Designing a nanobody against a Bradyrhizobium immunity protein

A tryptophan, a proline and a patch of nonpolar helical side chains, bordered by exposed backbone, pose a chemical problem: where should a binder offer hydrocarbon, and where hydrogen bonds? This site belongs to a contact-dependent growth inhibition system immunity protein from Bradyrhizobium. All structures and outcomes here are computed, and none has been measured.

Target: MFGIVENAMLSEPRTLEQIDGQDWGEPETAPTGMVARCLRLRRTPLKDFTVSDLRLMIGQQIGLRTLVPRALQLVSNEPLLEADFYPGDLLCALLHVDKAYWSDSSVELGQLVLIARAVMPRGGRIADECQSFLTEA

Starting nanobody: EVQLLESGGGEVQPGGSLRLSCAASGFTLSSYNMSWYRQAPGKQREWVSHITTAGTTFYAESVKGRFTISRDNAKNTLYLQMSSLRAEDTAVYYCARRPRGKGEKDVVWGQGTLVTVKP

The two are predicted to dock like this:
């Protein structure tokens, strides 16, 4: 189902916890505030995720099958989109996704490669991140 | 009786590797979220890594990419694989069982294992 519908996340009322049926524990039992926030996001309707929520969860390698397609759409339209801290921080989170994810997602990998190549001439930290990614790709 | 017993600590050169083990007894390890912490001399204990019952892992920024938390449910044992070790990784490392909430509030700590990274 998800492989057929683009941007299904924008209208999805379910949470990651509801979709996968996994219990990761209560946010108040988390060892840090960052882990607590991730646990709360597991129980947040996907349609209510902010760009900041996407950056955090992708950076932690959580929910990639659901979240990466939306993040790729956002950075395709605005590669230097600032989610939290600096222009391109969402793109940087995507560039750090584990290689194992991409082995089954060649179309998405191709999209990211094209974005990274388009951004590299901009220079700076983001160009370095793109170069590191392209060298390993 | 619930116990956590760490092992695998020792001396290592910078850039070296160690694998820490934490043997759990008195409970089923896979039923609890588990963490590693460390305490360097003169510093407060700090969180290092966490693994959920679903197998999802989290890492402190200072160790991300160098350390890997894992578990073997058949052996009831938690692991921390450490690589690319640095002098600042020198600490006593503790495994911890996180509480499940509600009426279970206590963290269960192991005794610790010393890791020394020589200059």
């Amino acid at each position: 189902m998800f492989g057929i519908v683009e941007n299904a996340m924008l209208s999805e009322p379910r949470t990651l916890e509801q979709i996968d049926g996994q219990d990761w524990g209560e946010p108040e039992t988390a060892p840090t505030g960052m882990v607590a926030r991730c646990l709360r996001l597991r129980r947040t309707p996907l349609k209510d995720f902010t760009v900041s929520d996407l950056r955090l969860m992708i950076g932690q390698q959580i929910g990639l099958r659901t979240l990466v397609p939306r993040a790729l759409q956002l950075v395709s339209n605005e590669p230097l989109l600032e989610a939290d801290f600096y222009p391109g921080d969402l793109l940087c989170a995507l560039l750090h996704v584990d290689k194992a994810y991409w082995s089954d997602s060649s179309v998405e990998l191709g999209q990211l490669v094209l974005i990274a190549r388009a951004v590299m001439p901009r220079g700076g930290r983001i160009a370095d991140e793109c170069q590191s990614f392209l060298t390993e790709a | 009786e619930v116990q956590l017993l760490e092992s695998g600590g020792g001396e290592v050169q910078p850039g070296g590797s160690l694998r820490l083990s934490c043997a759990a007894s008195g409970f089923t390890l896979s039923s609890y979220n588990m963490s590693w912490y460390r305490q360097a001399p003169g510093k407060q204990r700090e969180w290092v890594s966490h693994i959920t019952t679903a197998g999802t892992t989290f890492y402190a920024e200072s160790v991300k990419g160098r350390f890997t938390i894992s578990r073997d449910n058949a052996k009831n044992t938690l692991y921390l694989q450490m690589s690319s070790l640095r002098a600042e990784d020198t600490a006593v490392y503790y495994c911890a069982r996180r509480p499940r909430g509600k009426g279970e509030k206590d963290v269960v700590w192991g005794q610790g294992t010393l890791v020394t990274v020589k200059p």

Numbering is sequential along each chain, without an antibody scheme, and residues are the binder's unless marked as the target's. Initially, framework W47 covers target P31, T32, M34 and V35, while CDR2 gathers around target W24. Each step applies its swaps to the incumbent, the best design so far.

1. What verdict does H50E/R98G earn? Very unfavourable; predicted binding falls sharply. In the incumbent, H50 in CDR2 and R98 in CDR3 both rest against target P31, and R98 hydrogen-bonds to the backbone of target T29. The variant cannot be placed reliably. A carboxylate beside the nonpolar proline ring may be costly, though the two swaps are not separated.

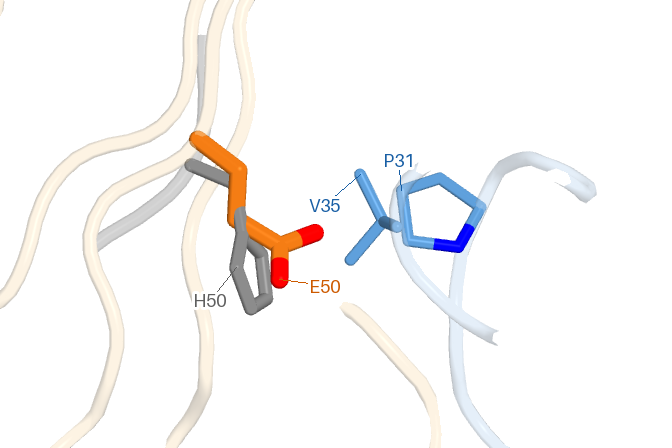
H50E near target P31 and V35, with the old side chain gray, the new one orange and target residues blue. Only one of the repeated predictions is pictured each time, with dashes for its possible hydrogen bonds; the discussion ignores those that don't recur across predictions.

2. Does P99L/R100F make the binder stickier? No, it is predicted to be far less sticky. Both original CDR3 residues graze target T29, and R100 also grazes target E26. Such light contacts hardly explain why no dependable complex emerges, but losing proline's rigidity or arginine's charge might alter the loop.

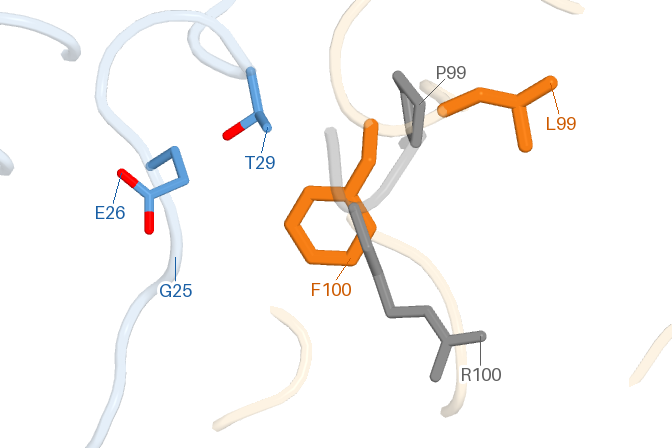
P99L/R100F beside target G25, E26 and T29.

3. True or false: S35T/F58V costs the binder some binding? True, the predicted loss is large. S35 in CDR1 only brushes target P31, whereas F58 in CDR2 nestles among target W24, M34, V35, C38 and I62. The variant finds no convincing fit, perhaps because valine is too short to span that hydrophobic patch.

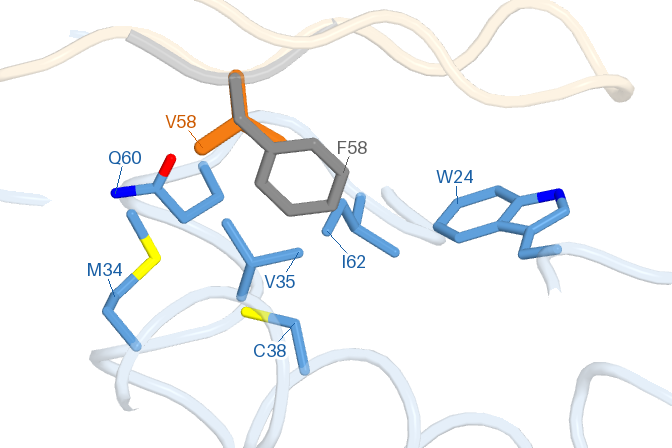
F58V laid onto the incumbent's pose, with target W24, M34, V35, C38, Q60 and I62.

4. Does S35L/F58M bind less or more avidly than the incumbent? Far less avidly, by prediction, and its placement is uncertain. Methionine is nonpolar but lacks the flat, rigid face that F58 offers target W24 and its neighbours. Leucine adds bulk near target P31, so either swap could be responsible.

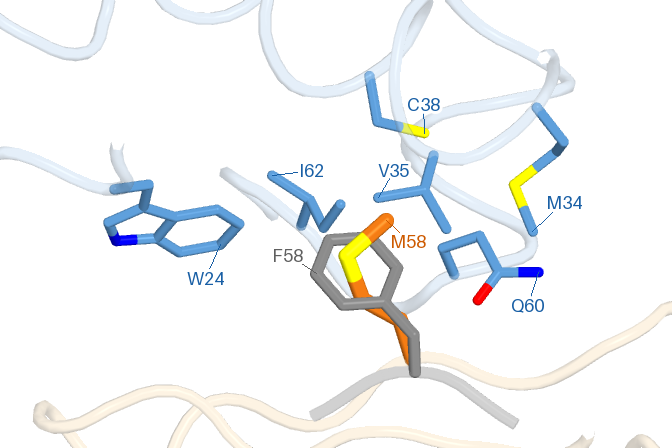
F58M among target W24, M34, V35, C38, Q60 and I62.

5. Is T57S/R98Y an upgrade or a downgrade for binding? A predicted downgrade. Position 57 skims target Q60 before and after. Y98 still meets target P31 but lacks arginine's hydrogen bond to target T29, and N33 in CDR1 loses its bond to the backbone of target W24. Whether those losses, tyrosine's bulk or the smaller serine matters is unresolved.

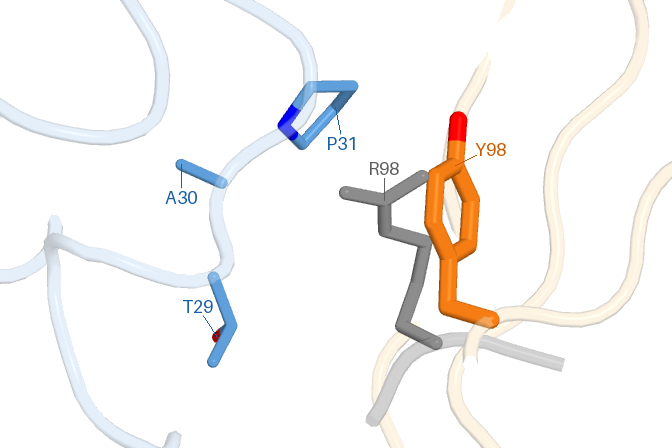
R98Y beside target T29, A30 and P31.

6. Would H50D/F58L hurt how the binder sticks? Yes, it is predicted to hurt badly, leaving no trustworthy arrangement. As in step 1, an acid replaces the histidine lying against target P31, and position 58 again loses its ring at the hydrophobic patch. Both are plausible causes.

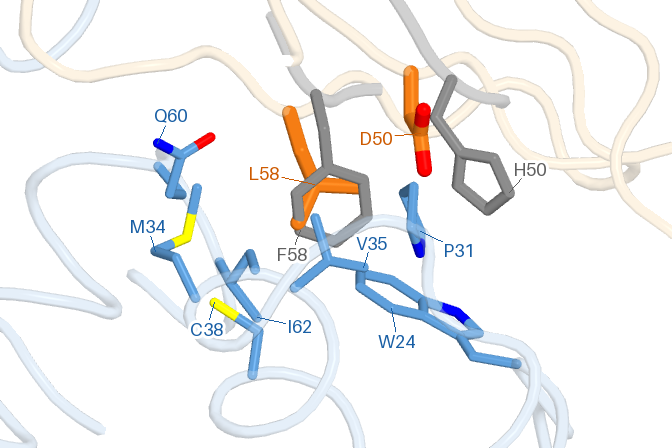
H50D/F58L with target W24, P31, M34, V35, C38, Q60 and I62.

7. What verdict does T56V/R98G earn? Favourable; predicted binding goes up, and this becomes the incumbent. V56 lies against target W24 as threonine does, but a methyl replaces the hydroxyl, which may suit the indole ring better. G98 gives up arginine's contacts with target T29 and P31. Elsewhere, framework K64 settles against target G59, while N33 loses its hydrogen bond to target W24 and T52 loosens from that residue. The lost bonds appear dispensable, although neither swap can claim the gain alone.

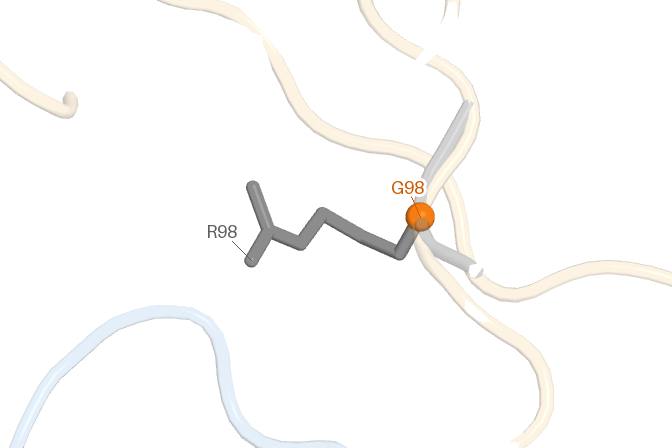
R98G, with the old binder laid onto the new pose and no target residue close enough to draw.

8. Does V56I/Y59F make the binder stickier? No, it is modelled as about equally sticky, and the incumbent stays. Isoleucine keeps valine's contact with target W24. Position 59 hydrogen-bonds to target Q60 through its own backbone, which presumably explains why the bond survives removal of tyrosine's hydroxyl.

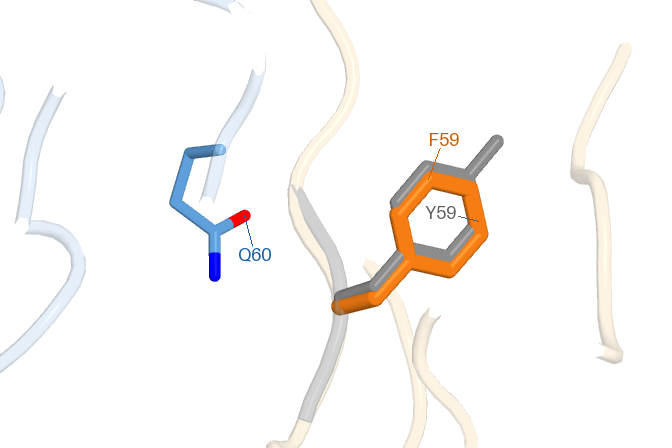
Y59F beside target Q60.

9. True or false: A54P/V56T costs some binding? True, predicted binding is lost. A54 only brushes target D23, whereas P54 leans on target W24. T56 keeps contact with that tryptophan and adds a hydrogen bond, while K64 loses its packing against target G59. The new bond may not repay the cost of stripping water from a hydroxyl, and proline could also constrain CDR2.

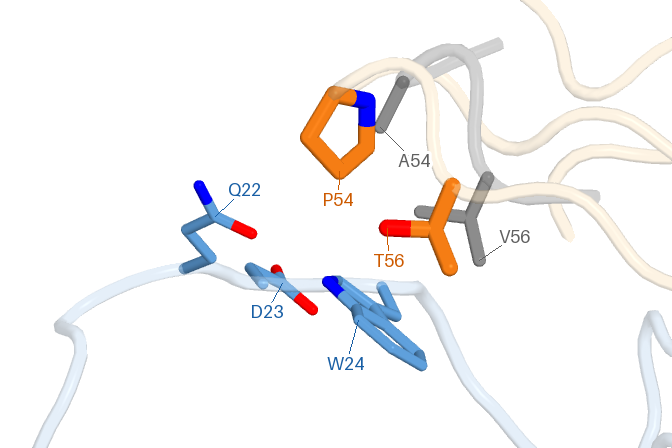
A54P/V56T near target Q22, D23 and W24.

10. Does D106N/V107I bind less or more avidly than the incumbent? About equally avidly, as computed, so it is not adopted. Neither CDR3 position holds a lasting contact with the target before or after. F58 gains contact with target Q60 and K64 loses its packing against target G59, with no evident net effect.

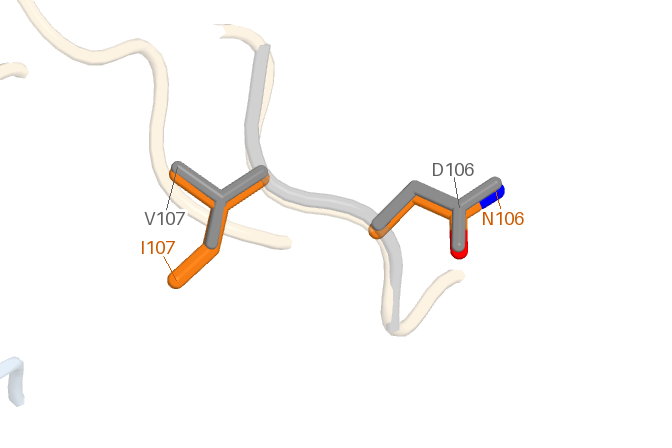
D106N/V107I, with no target residue close enough to draw.

11. Is S35W/T52I an upgrade or a downgrade? A steep downgrade in predicted binding. S35 and T52 lightly touch target P31 and W24 respectively, and with both enlarged no reliable complex forms. Position 35 usually lies in a tightly surrounded strand of the fold, so tryptophan may crowd its neighbours, but this pair cannot establish that.

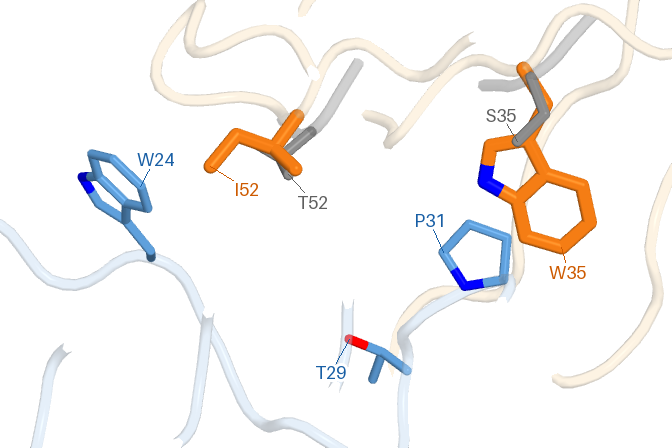
S35W/T52I with target W24, T29 and P31.

12. Would V56T/V107I hurt how the binder sticks? Yes, it is predicted to hurt. T56 again adds a hydrogen bond to the contact valine makes with target W24, while position 107 stays off the interface. Since V107I is tolerated in step 10, the polar hydroxyl at 56 is the likelier cause.

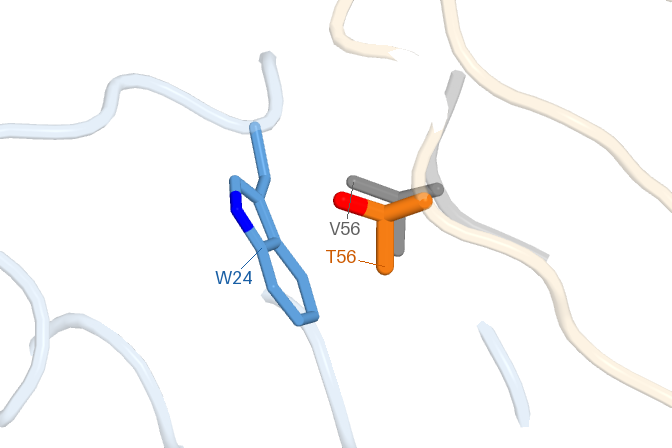
V56T beside target W24.

13. What verdict does T52V/V56T earn? Unfavourable; predicted binding goes down. V52 turns a glancing touch on target W24 into packing, and T56 stays against that residue. N33 regains its bond to the backbone of target W24 and A54 meets target Q22, but Y59 and K64 lose their hydrogen bonds to target Q60 and G59, along with K64's packing. The binder seems to trade one edge of the site for the other.

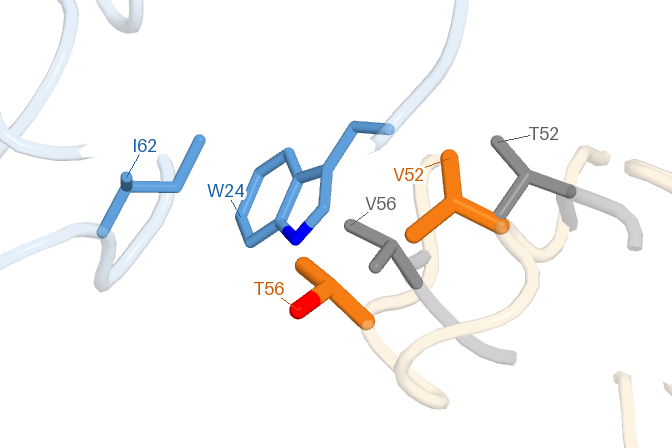
T52V/V56T with target W24 and I62.

14. Does F58N/Y59N make the binder stickier? No, far less sticky by prediction, with no settled placement. A small polar amide is probably a poor substitute for the ring against target W24, V35, C38 and I62. Asparagine at 59 could in principle keep the backbone bond to target Q60, but may support the binder's fold less well.

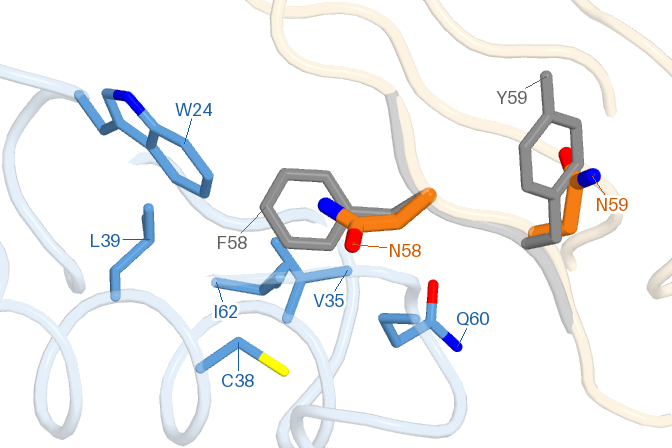
F58N/Y59N laid onto the incumbent's pose, with target W24, V35, C38, L39, Q60 and I62.

15. True or false: F58I/Y59D costs some binding? True, and the computed loss is large. I58 reaches target M34, V35, C38, Q60 and I62 but, unlike phenylalanine, misses target W24. D59 keeps the backbone bond to target Q60. New contacts from Y37, H50 and T52 do not compensate, suggesting that the missing ring, the added charge or both outweigh them.

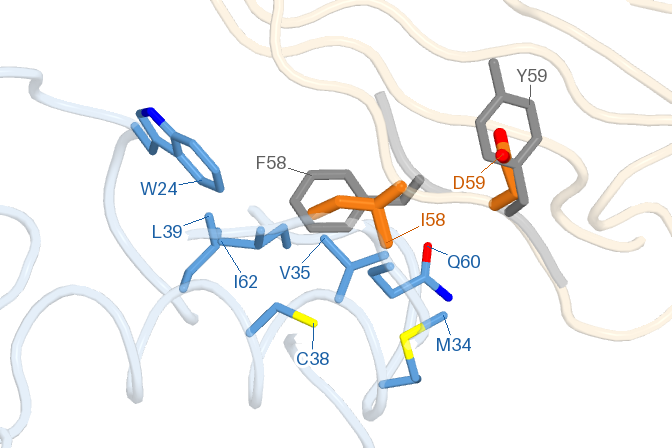
F58I/Y59D among target W24, M34, V35, C38, L39, Q60 and I62.

16. Does V56I/F58Q bind less or more avidly than the incumbent? Far less avidly in the prediction, which yields no credible complex. Isoleucine at 56 is tolerated against target W24 in step 8, so suspicion falls on glutamine, which brings a flexible polar group to the hydrophobic patch that F58 fills.

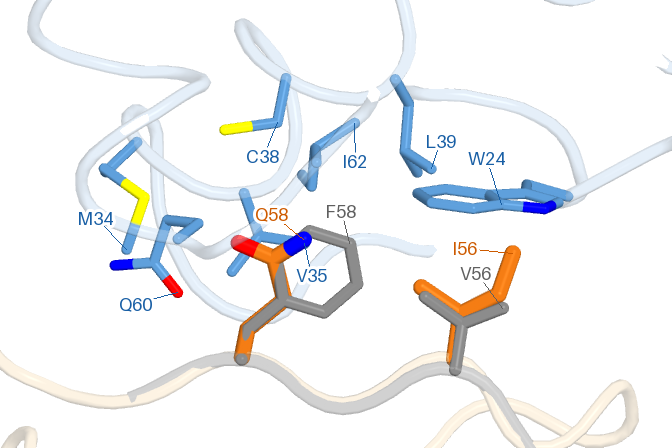
V56I/F58Q laid onto the incumbent's pose, with target W24, M34, V35, C38, L39, Q60 and I62.

17. Is T52I/V107I an upgrade or a downgrade? A large upgrade in predicted binding, and it becomes the incumbent. Where T52 only grazes target W24, I52 sits firmly against it, joining V56 and F58 around the indole. Position 107 still makes no lasting contact, so the added hydrocarbon at 52 is the likelier source, though it is never tried alone. This also points to S35W as the trouble in step 11.

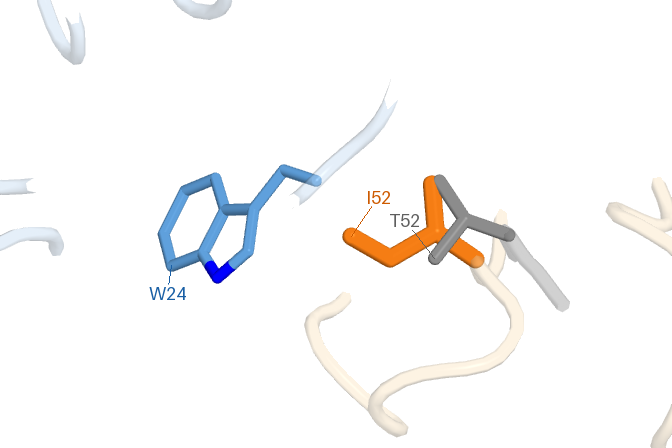
T52I beside target W24.

18. Would S35L/V56I hurt how the binder sticks? Yes, it is predicted to hurt badly. L35 presses on target P31 where serine only brushes it, I56 keeps contact with target W24, and H50 gains contact with target V35. These contacts do not explain the loss. Crowding at 35 would fit steps 3, 4 and 11 as well.

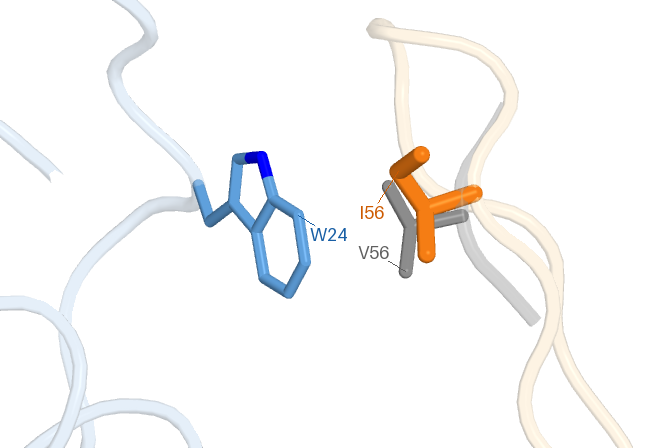
V56I beside target W24.

The best design is the incumbent from step 17, carrying T52I/T56V/R98G/V107I. Its interface is confidently modelled, and its predicted binding is far better than the starting nanobody's.

Final sequence: EVQLLESGGGEVQPGGSLRLSCAASGFTLSSYNMSWYRQAPGKQREWVSHIITAGVTFYAESVKGRFTISRDNAKNTLYLQMSSLRAEDTAVYYCARGPRGKGEKDIVWGQGTLVTVKP

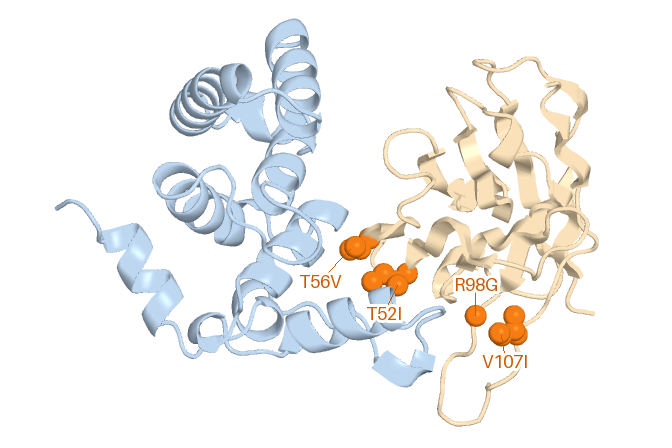
The final complex, with the target pale blue, the binder pale orange and side chains that differ from the start as orange spheres.

What does this target want from a binder? The predictions favour nonpolar side chains around target W24: isoleucine at 52, valine or possibly isoleucine at 56, and phenylalanine at 58, whose ring also reaches target V35, C38 and I62. The rings of W47 and H50 cover target P31. Hydrogen bonds hold the edge, from the backbone of an aromatic residue at 59 to target Q60 and from K64 to the backbone of target G59. Position 98 can be glycine and need not touch the target.

Although every swap is judged in a pair, the predictions consistently disfavour replacing F58, enlarging S35, putting an acid at 50 or returning threonine to 56. They favour a close hydrophobic fit around the target's tryptophan over extra hydrogen bonds to it.